Biochemist: The target is Cmr5, a CRISPR type III-B protein from a Bacillota bacterium: MAHNTIKRSADQKRAEFCLNRINEYANRDSAWQDNYVSYVKSLPATILICGLGQAMASLLAKPGRDEGKPHGQLYRDIKLWLCGDEGIFPGQGNLMTALTASDMGTYLQAQAESLSLLIWLKKFATAFLGKAGGKVE

The starting binder is a nanobody: QVQLVESGGGLVQAGGSLRLSCVVSGSTEGPGLSGWYRQAPGKQRELVAAISARGRIFYVDSVKGRFTISKDNAKKTVYLQMNSLKPEDTADYFCNLFFHRENPMQVWGQGTQVTVSS

Co-folded model of the target and the binder:
Amino acid sequence: MAHNTIKRSADQKRAEFCLNRINEYANRDSAWQDNYVSYVKSLPATILICGLGQAMASLLAKPGRDEGKPHGQLYRDIKLWLCGDEGIFPGQGNLMTALTASDMGTYLQAQAESLSLLIWLKKFATAFLGKAGGKVE
Amino acid sequence: QVQLVESGGGLVQAGGSLRLSCVVSGSTEGPGLSGWYRQAPGKQRELVAAISARGRIFYVDSVKGRFTISKDNAKKTVYLQMNSLKPEDTADYFCNLFFHRENPMQVWGQGTQVTVSS
């Protein structure tokens, strides 16, 4: 009941969240940033092909997620958004548990929300991180 | 405590220009990523432009070519030069600055009103 009545963040709230995340990564070394950008650019297609659950599990399966590697941080960014107080799974401490326990409707909402968030995350990562960043004149 | 003070808003005719300033005080560091947002009455706050500590810039499409974001790290100030203003640009304008060593790390200003008359 409560999760179905929580209004999804407006597109501008997604942008604010993503800009905050990117600000935190801008001080990481350049190789870290390049890898994060690469993961962010590929994740939407992976979600569309394999579904959100498998895409998130693939990020977790890679070595070094607990050591602050870019794929682990990308997983945590999606988790923070979806499991935040205004998210699809408010207050959930484990995203994979929430996804596997959710009904089809809620799962598809989480997938759609993740894709919407990734539009902004990709834009800002491309603009501000790694070699791909640049000014817009 | 870190504080942001926006200034430079006002009433201007369509086609005119305004320069907004966002001055930070109470901080031991300059801002990292900085942004200008706007909120028209009854609407959601929306991003207008952002600039990184290294000077990389992002604009939303509706302001590209008309607005210029810049900063002066020595003065701890972020600017938004707004040219060719349209009535649709009427809103409260807020700066949002990110810091790395402050608490809170994200700080909002109180806003400055821009009104563009036809």

Where do they meet?

Structural biologist: Mainly on a helical surface of the target. Its L19, W120, F124 and F128 offer hydrophobic side chains, beside the polar Q12, E16, N20, N23 and N27. The nanobody approaches with all three CDR loops and part of its framework. Numbering is sequential along each chain, rather than by an antibody scheme. Every structure and outcome here is computed, so treat it as plausible but untested.

Biochemist: The first mutant combines L33Y, I57F and Q106P, that is, L33→Y in CDR1, I57→F in CDR2 and Q106→P in CDR3. What happens?

Structural biologist: Predicted binding is much weaker than for the starting design, which remains the running best. The binder's L33 packs against the target's L19, N23 and F128, and its backbone hydrogen-bonds to N23. The other two positions only graze the target. The mutant has no reliable pose, so I can't describe new contacts or single out a cause.

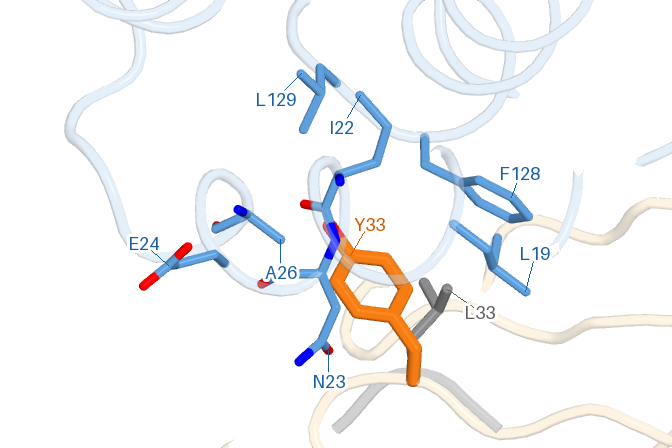
L33→Y overlaid on the earlier pose near L19, N23 and F128, with the old side chain gray, the new one orange and target residues blue. Dashes in these pictures mark polar contacts in a single prediction; a bond that most other predictions lack is treated as absent in the text.

Biochemist: What about I57→S, F58→I and Y59→I, all in CDR2?

Structural biologist: They weaken predicted binding and leave the pose uncertain. The binder's F58 lies against the target's aromatic W120, F124 and F128, while I57 hardly reaches the target and Y59 makes no lasting contact. Losing the ring at 58 is a reasonable suspect, though the mutations aren't separated.

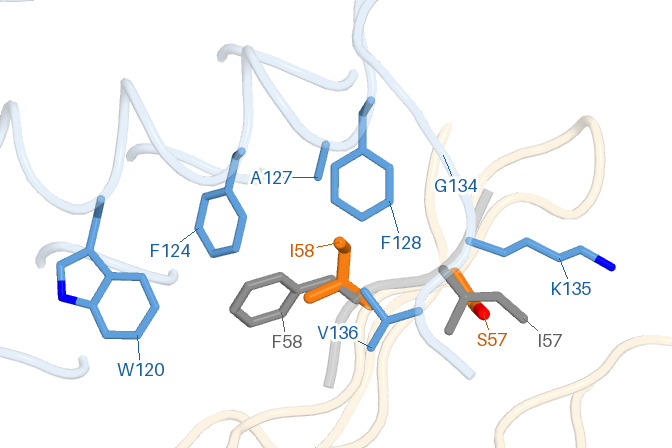
F58→I and I57→S overlaid on the earlier pose near the target's W120, F124 and F128.

Biochemist: And F98→T alone, in CDR3?

Structural biologist: Predicted binding becomes far weaker. The binder's F98 covers the target's L19, N20 and N23, and with threonine no dependable pose emerges. A short, polar side chain probably cannot span that stretch of helix as the ring does.

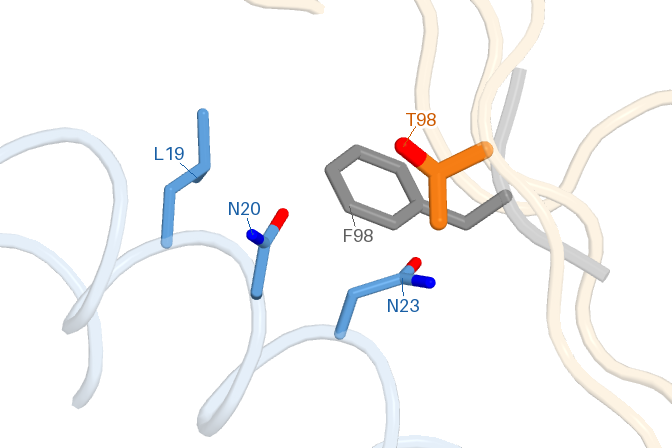
F98→T beside the target's L19, N20 and N23.

Biochemist: Next come S52→M and I57→N in CDR2, with H100→F in CDR3.

Structural biologist: This mutant is predicted to bind much more weakly. The binder's S52 rests on the target's F128, and H100 packs against N23 and N27, hydrogen-bonding to N27. Phenylalanine cannot make that bond, and methionine needs more room than serine. Either could matter, but the new pose is too uncertain to tell.

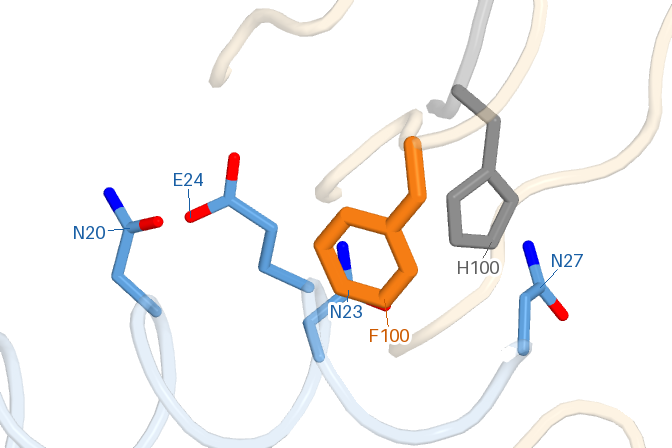
H100→F overlaid on the earlier pose near the target's N23 and N27.

Biochemist: What does F58→T do by itself?

Structural biologist: It makes predicted binding far weaker, with no settled pose. This isolates the binder's position 58. Threonine offers little surface to the target's W120, F124 and F128, so I infer that broad hydrophobic packing there helps anchor the complex.

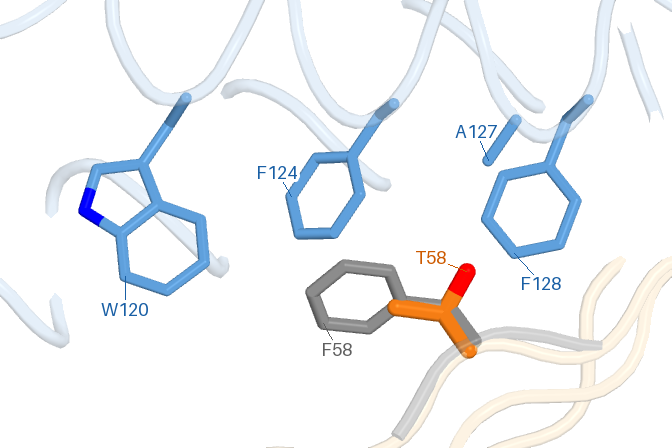
F58→T overlaid on the earlier pose near the target's W120, F124 and F128.

Biochemist: How about S52→G, R56→V and I57→M in CDR2?

Structural biologist: Much weaker predicted binding follows. The binder's S52 and R56 both touch the target's F128, and R56 hydrogen-bonds to the backbone of G130. Glycine has no side chain, and valine lacks arginine's reach and polar tip. Those losses may contribute, though there is no trustworthy new pose to check.

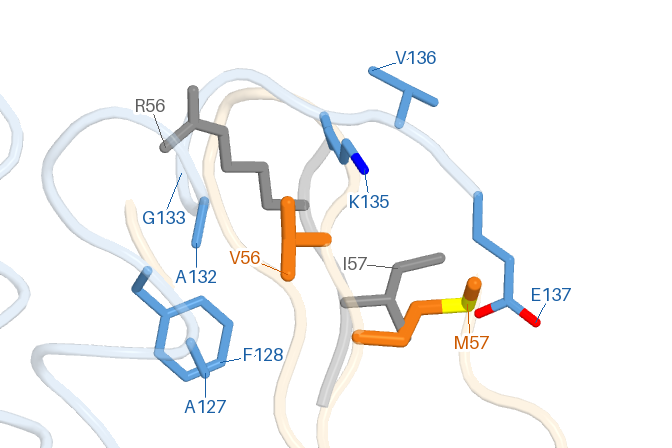
R56→V and I57→M near the target's F128, G133 and K135.

Biochemist: And I57→L alone?

Structural biologist: Binding is predicted to be weaker, and the pose becomes unclear. The binder's I57 only brushes the target's F128, so its contacts don't explain this. Isoleucine branches closer to the backbone than leucine does, which might influence the shape of CDR2.

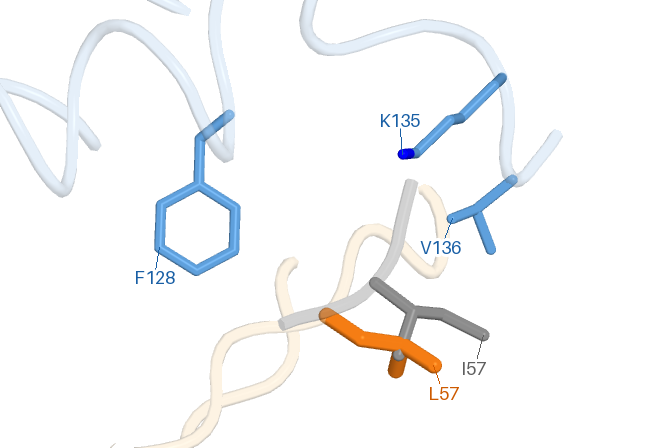
I57→L near the target's F128, K135 and V136.

Biochemist: What if R56→Y comes with F98→R and F99→L in CDR3?

Structural biologist: Predicted binding is far weaker, so the starting design is still the running best. The binder gives up the arginine that bonds to the target's G130 and puts a charge where F98 covered the hydrophobic L19. F99 only skims N23. Without a firm pose, I can't apportion the loss.

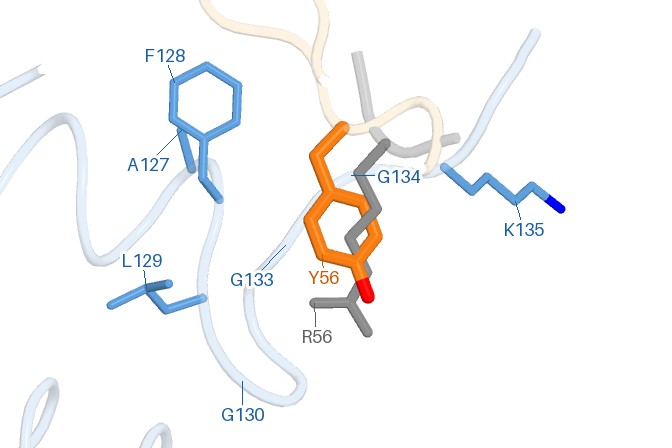
R56→Y near the target's F128, G130 and G133.

Biochemist: Now L33→F, S52→N and, in CDR3, P104→G?

Structural biologist: Predicted binding is much stronger, and this mutant becomes the running best, with all three carried forward. The binder's F33 still packs on the target's L19, N23 and F128, though its backbone bond to N23 is gone. N52 rests on F128 as serine did, and position 104 has no lasting contact before or after. F98 even loses its packing on N20. The contacts don't account for the gain, and no single mutation can take the credit.

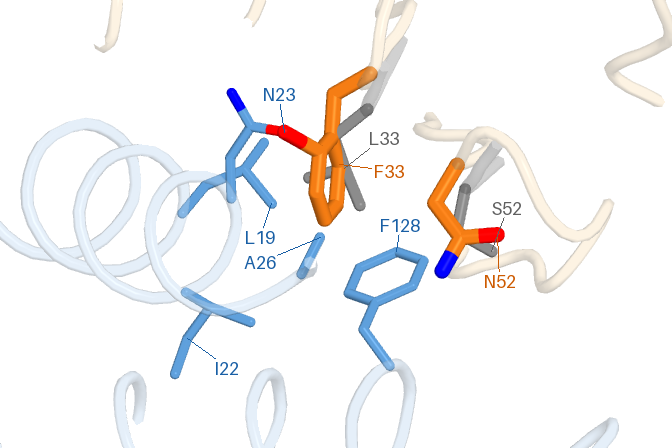
L33→F and S52→N beside the target's L19, N23 and F128.

Biochemist: From there, what do F33→L, F58→S and F98→Y do?

Structural biologist: They make predicted binding far weaker, with no reliable pose. In the running best, the binder's F58 touches the target's K123 as well as the aromatic patch, and F98 lies against N23 and E24. Serine at 58 resembles the earlier threonine and could be costly enough alone, so this says little about tyrosine at 98 or restoring leucine at 33.

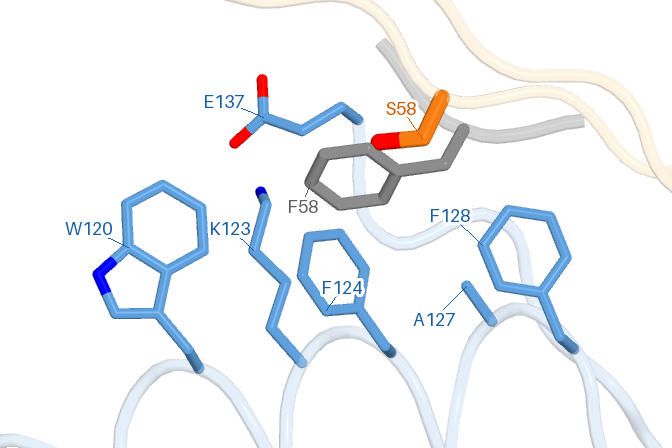
F58→S near the target's W120, K123, F124 and F128.

Biochemist: What about R56→W on its own?

Structural biologist: The prediction is for much weaker binding, and the mutant's placement is uncertain. The binder's R56 packs on the target's F128, but a large aromatic is evidently no substitute in the model. Arginine's slender, flexible chain may fit beside the neighbouring target loop better than a rigid double ring.

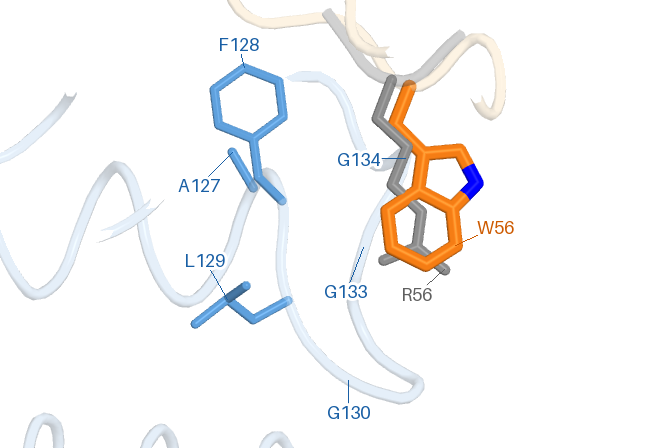
R56→W near the target's F128, G130, G133 and G134.

Biochemist: And F33→I?

Structural biologist: That strengthens predicted binding and gives a new running best. The binder's I33 keeps the packing on the target's L19, N23 and F128 and recovers the backbone hydrogen bond to N23. The binder's F98 regains L19 and N20, and the backbone of framework L47 bonds to Q12, although L47 loses its packing on L19, as Q44 does on K13. The compact side chain may let the binder settle better against the helix.

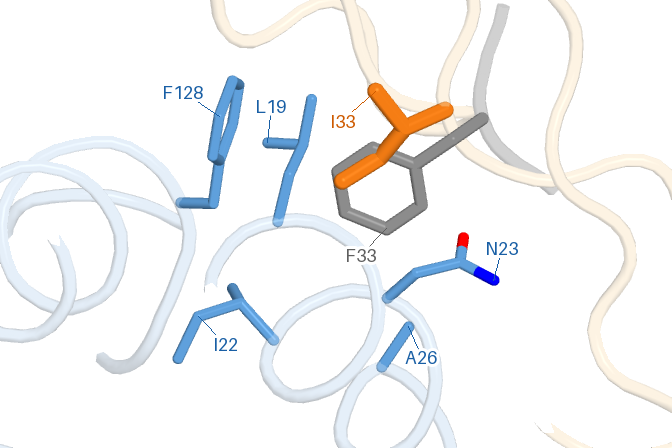
F33→I beside the target's L19, N23 and F128.

Biochemist: Next is F58→H with F98→A and F99→W.

Structural biologist: Binding is expected to be far weaker, and no clear pose results. The binder's F58, which now also reaches the target's A127, becomes a smaller, more polar ring. Alanine removes the ring covering L19, N20 and N23. F99 bonds to N23 through its backbone, so tryptophan's effect is hard to judge. Disturbing both 58 and 98 is the likely cost.

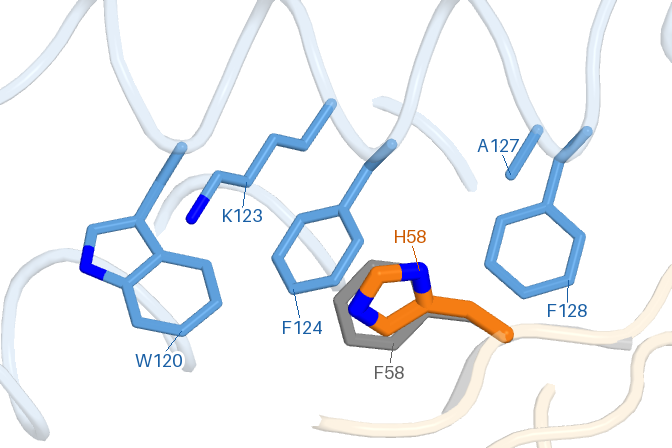
F58→H overlaid on the earlier pose near the target's W120, F124 and F128.

Biochemist: How does the binder fare with I57→T, F99→L and, in CDR3, E102→G?

Structural biologist: Its predicted binding is stronger, and all three mutations enter the running best. The binder's T57 grazes the target's A127 and F128 just as isoleucine did. L99 loses the backbone bond to N23 and only brushes it, while G102 comes lightly against E24. N52 gains a hydrogen bond to the backbone of F128. Threonine keeps isoleucine's branching, and removing E102 takes a negative charge away from the vicinity of E24. Either might help, but neither is tested alone.

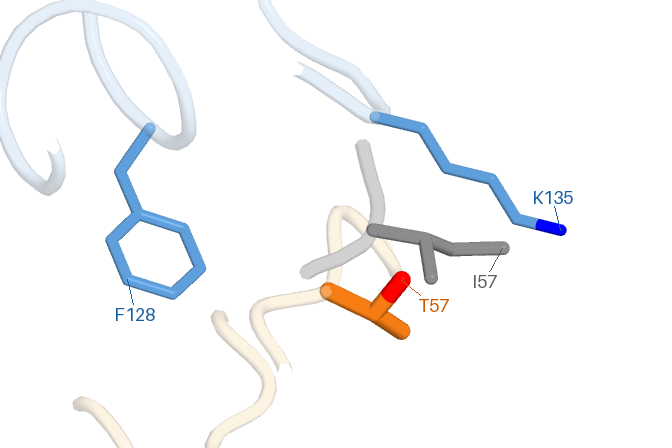
I57→T near the target's F128 and K135.

Biochemist: What about G32→N in CDR1?

Structural biologist: Predicted binding is essentially unchanged, so the running best keeps its glycine. Either residue makes only glancing contact with the target's N23. The binder's P31 gains packing on A26, and H100 on E24, but extra contacts bring no clear benefit here.

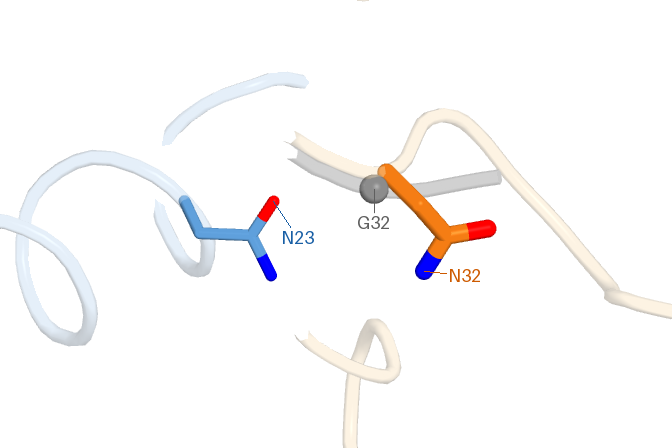
G32→N beside the target's N23.

Biochemist: And L99→G?

Structural biologist: It leaves predicted binding much weaker. Position 99 of the binder just skims the target's N23 either way, but elsewhere I33 loses its packing on F128 and N52 loses its bond to that residue's backbone. I infer that the leucine supports the binder's loops, helping other residues stay in position.

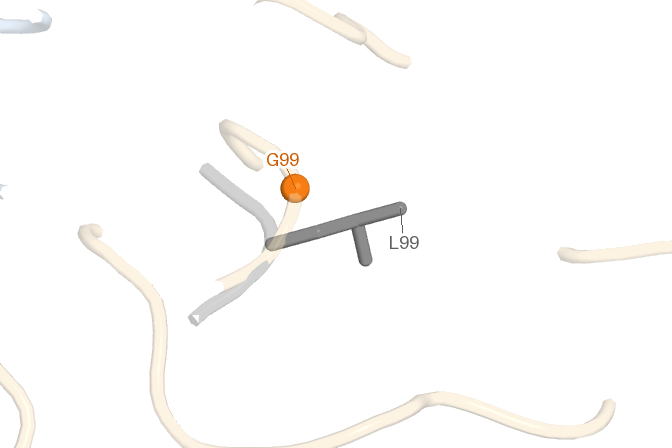
L99→G, with no target residue close enough to be drawn.

Biochemist: What happens with F98→A, H100→R and M105→A in CDR3?

Structural biologist: Far weaker binding is predicted. The binder's A98 packs on the target's N23 and bonds to it through the backbone, but no longer covers L19 or N20. R100 only grazes N23, E24 and N27, losing histidine's hydrogen bond to N27. Position 105 makes no steady contact either way, and R56 loses its packing on G134. The loss at 98 fits the threonine result, though the other mutations may contribute.

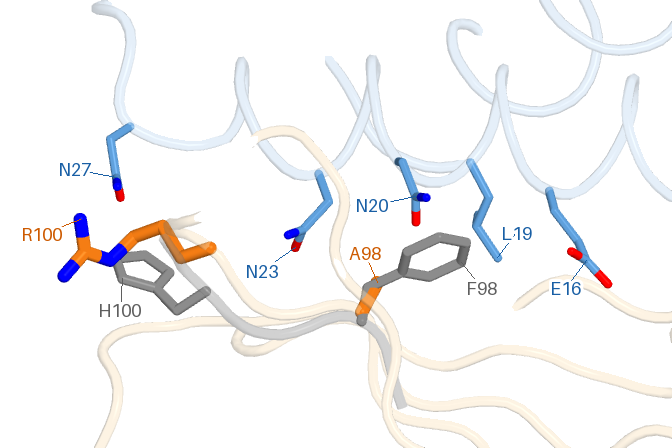
F98→A and H100→R near the target's L19, N20, N23 and N27.

Biochemist: Which design comes out best overall?

Structural biologist: The one carrying L33→I, S52→N, I57→T, F99→L, E102→G and P104→G. Its predicted binding is much stronger than the starting design's, and its interface is modelled with confidence. Its sequence is: QVQLVESGGGLVQAGGSLRLSCVVSGSTEGPGISGWYRQAPGKQRELVAAINARGRTFYVDSVKGRFTISKDNAKKTVYLQMNSLKPEDTADYFCNLFLHRGNGMQVWGQGTQVTVSS

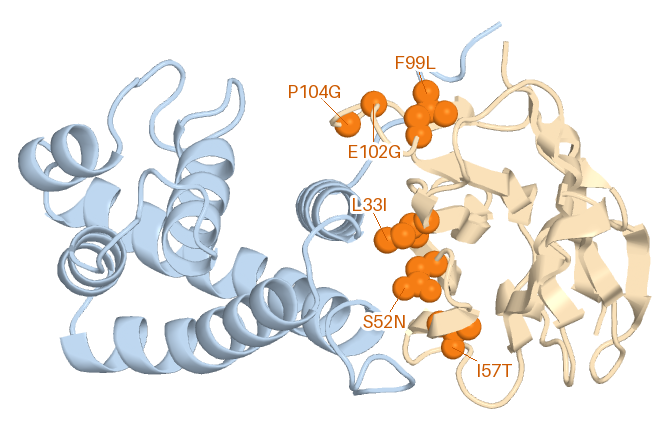
The whole final complex, with the target pale blue, the binder pale orange and side chains that differ from the start as orange spheres.

Biochemist: So what does this target want from a binder?

Structural biologist: The predictions favor phenylalanine at binder position 58, against the target's W120, K123, F124 and F128, and another at 98, across L19, N20 and N23. At 33 they favor a compact hydrophobic residue bridging L19 and F128, with isoleucine preferred to phenylalanine.

Polar contacts surround that core. The binder's N52 and R56 pack on F128 and bond to the target backbone at F128 and G133, respectively, and H100 bonds to N27, although the individual value of N52 and H100 is untested. The framework contributes too, with Y37 on the target's Q12 and E16, and L47 on Q12 and F124.

The predictions argue against small polar residues at 58 or 98, tryptophan at 56, leucine at 57 and glycine at 99. Those last two positions hardly touch the target, so the predictions also favor preserving side chains that may hold the binding loops in shape.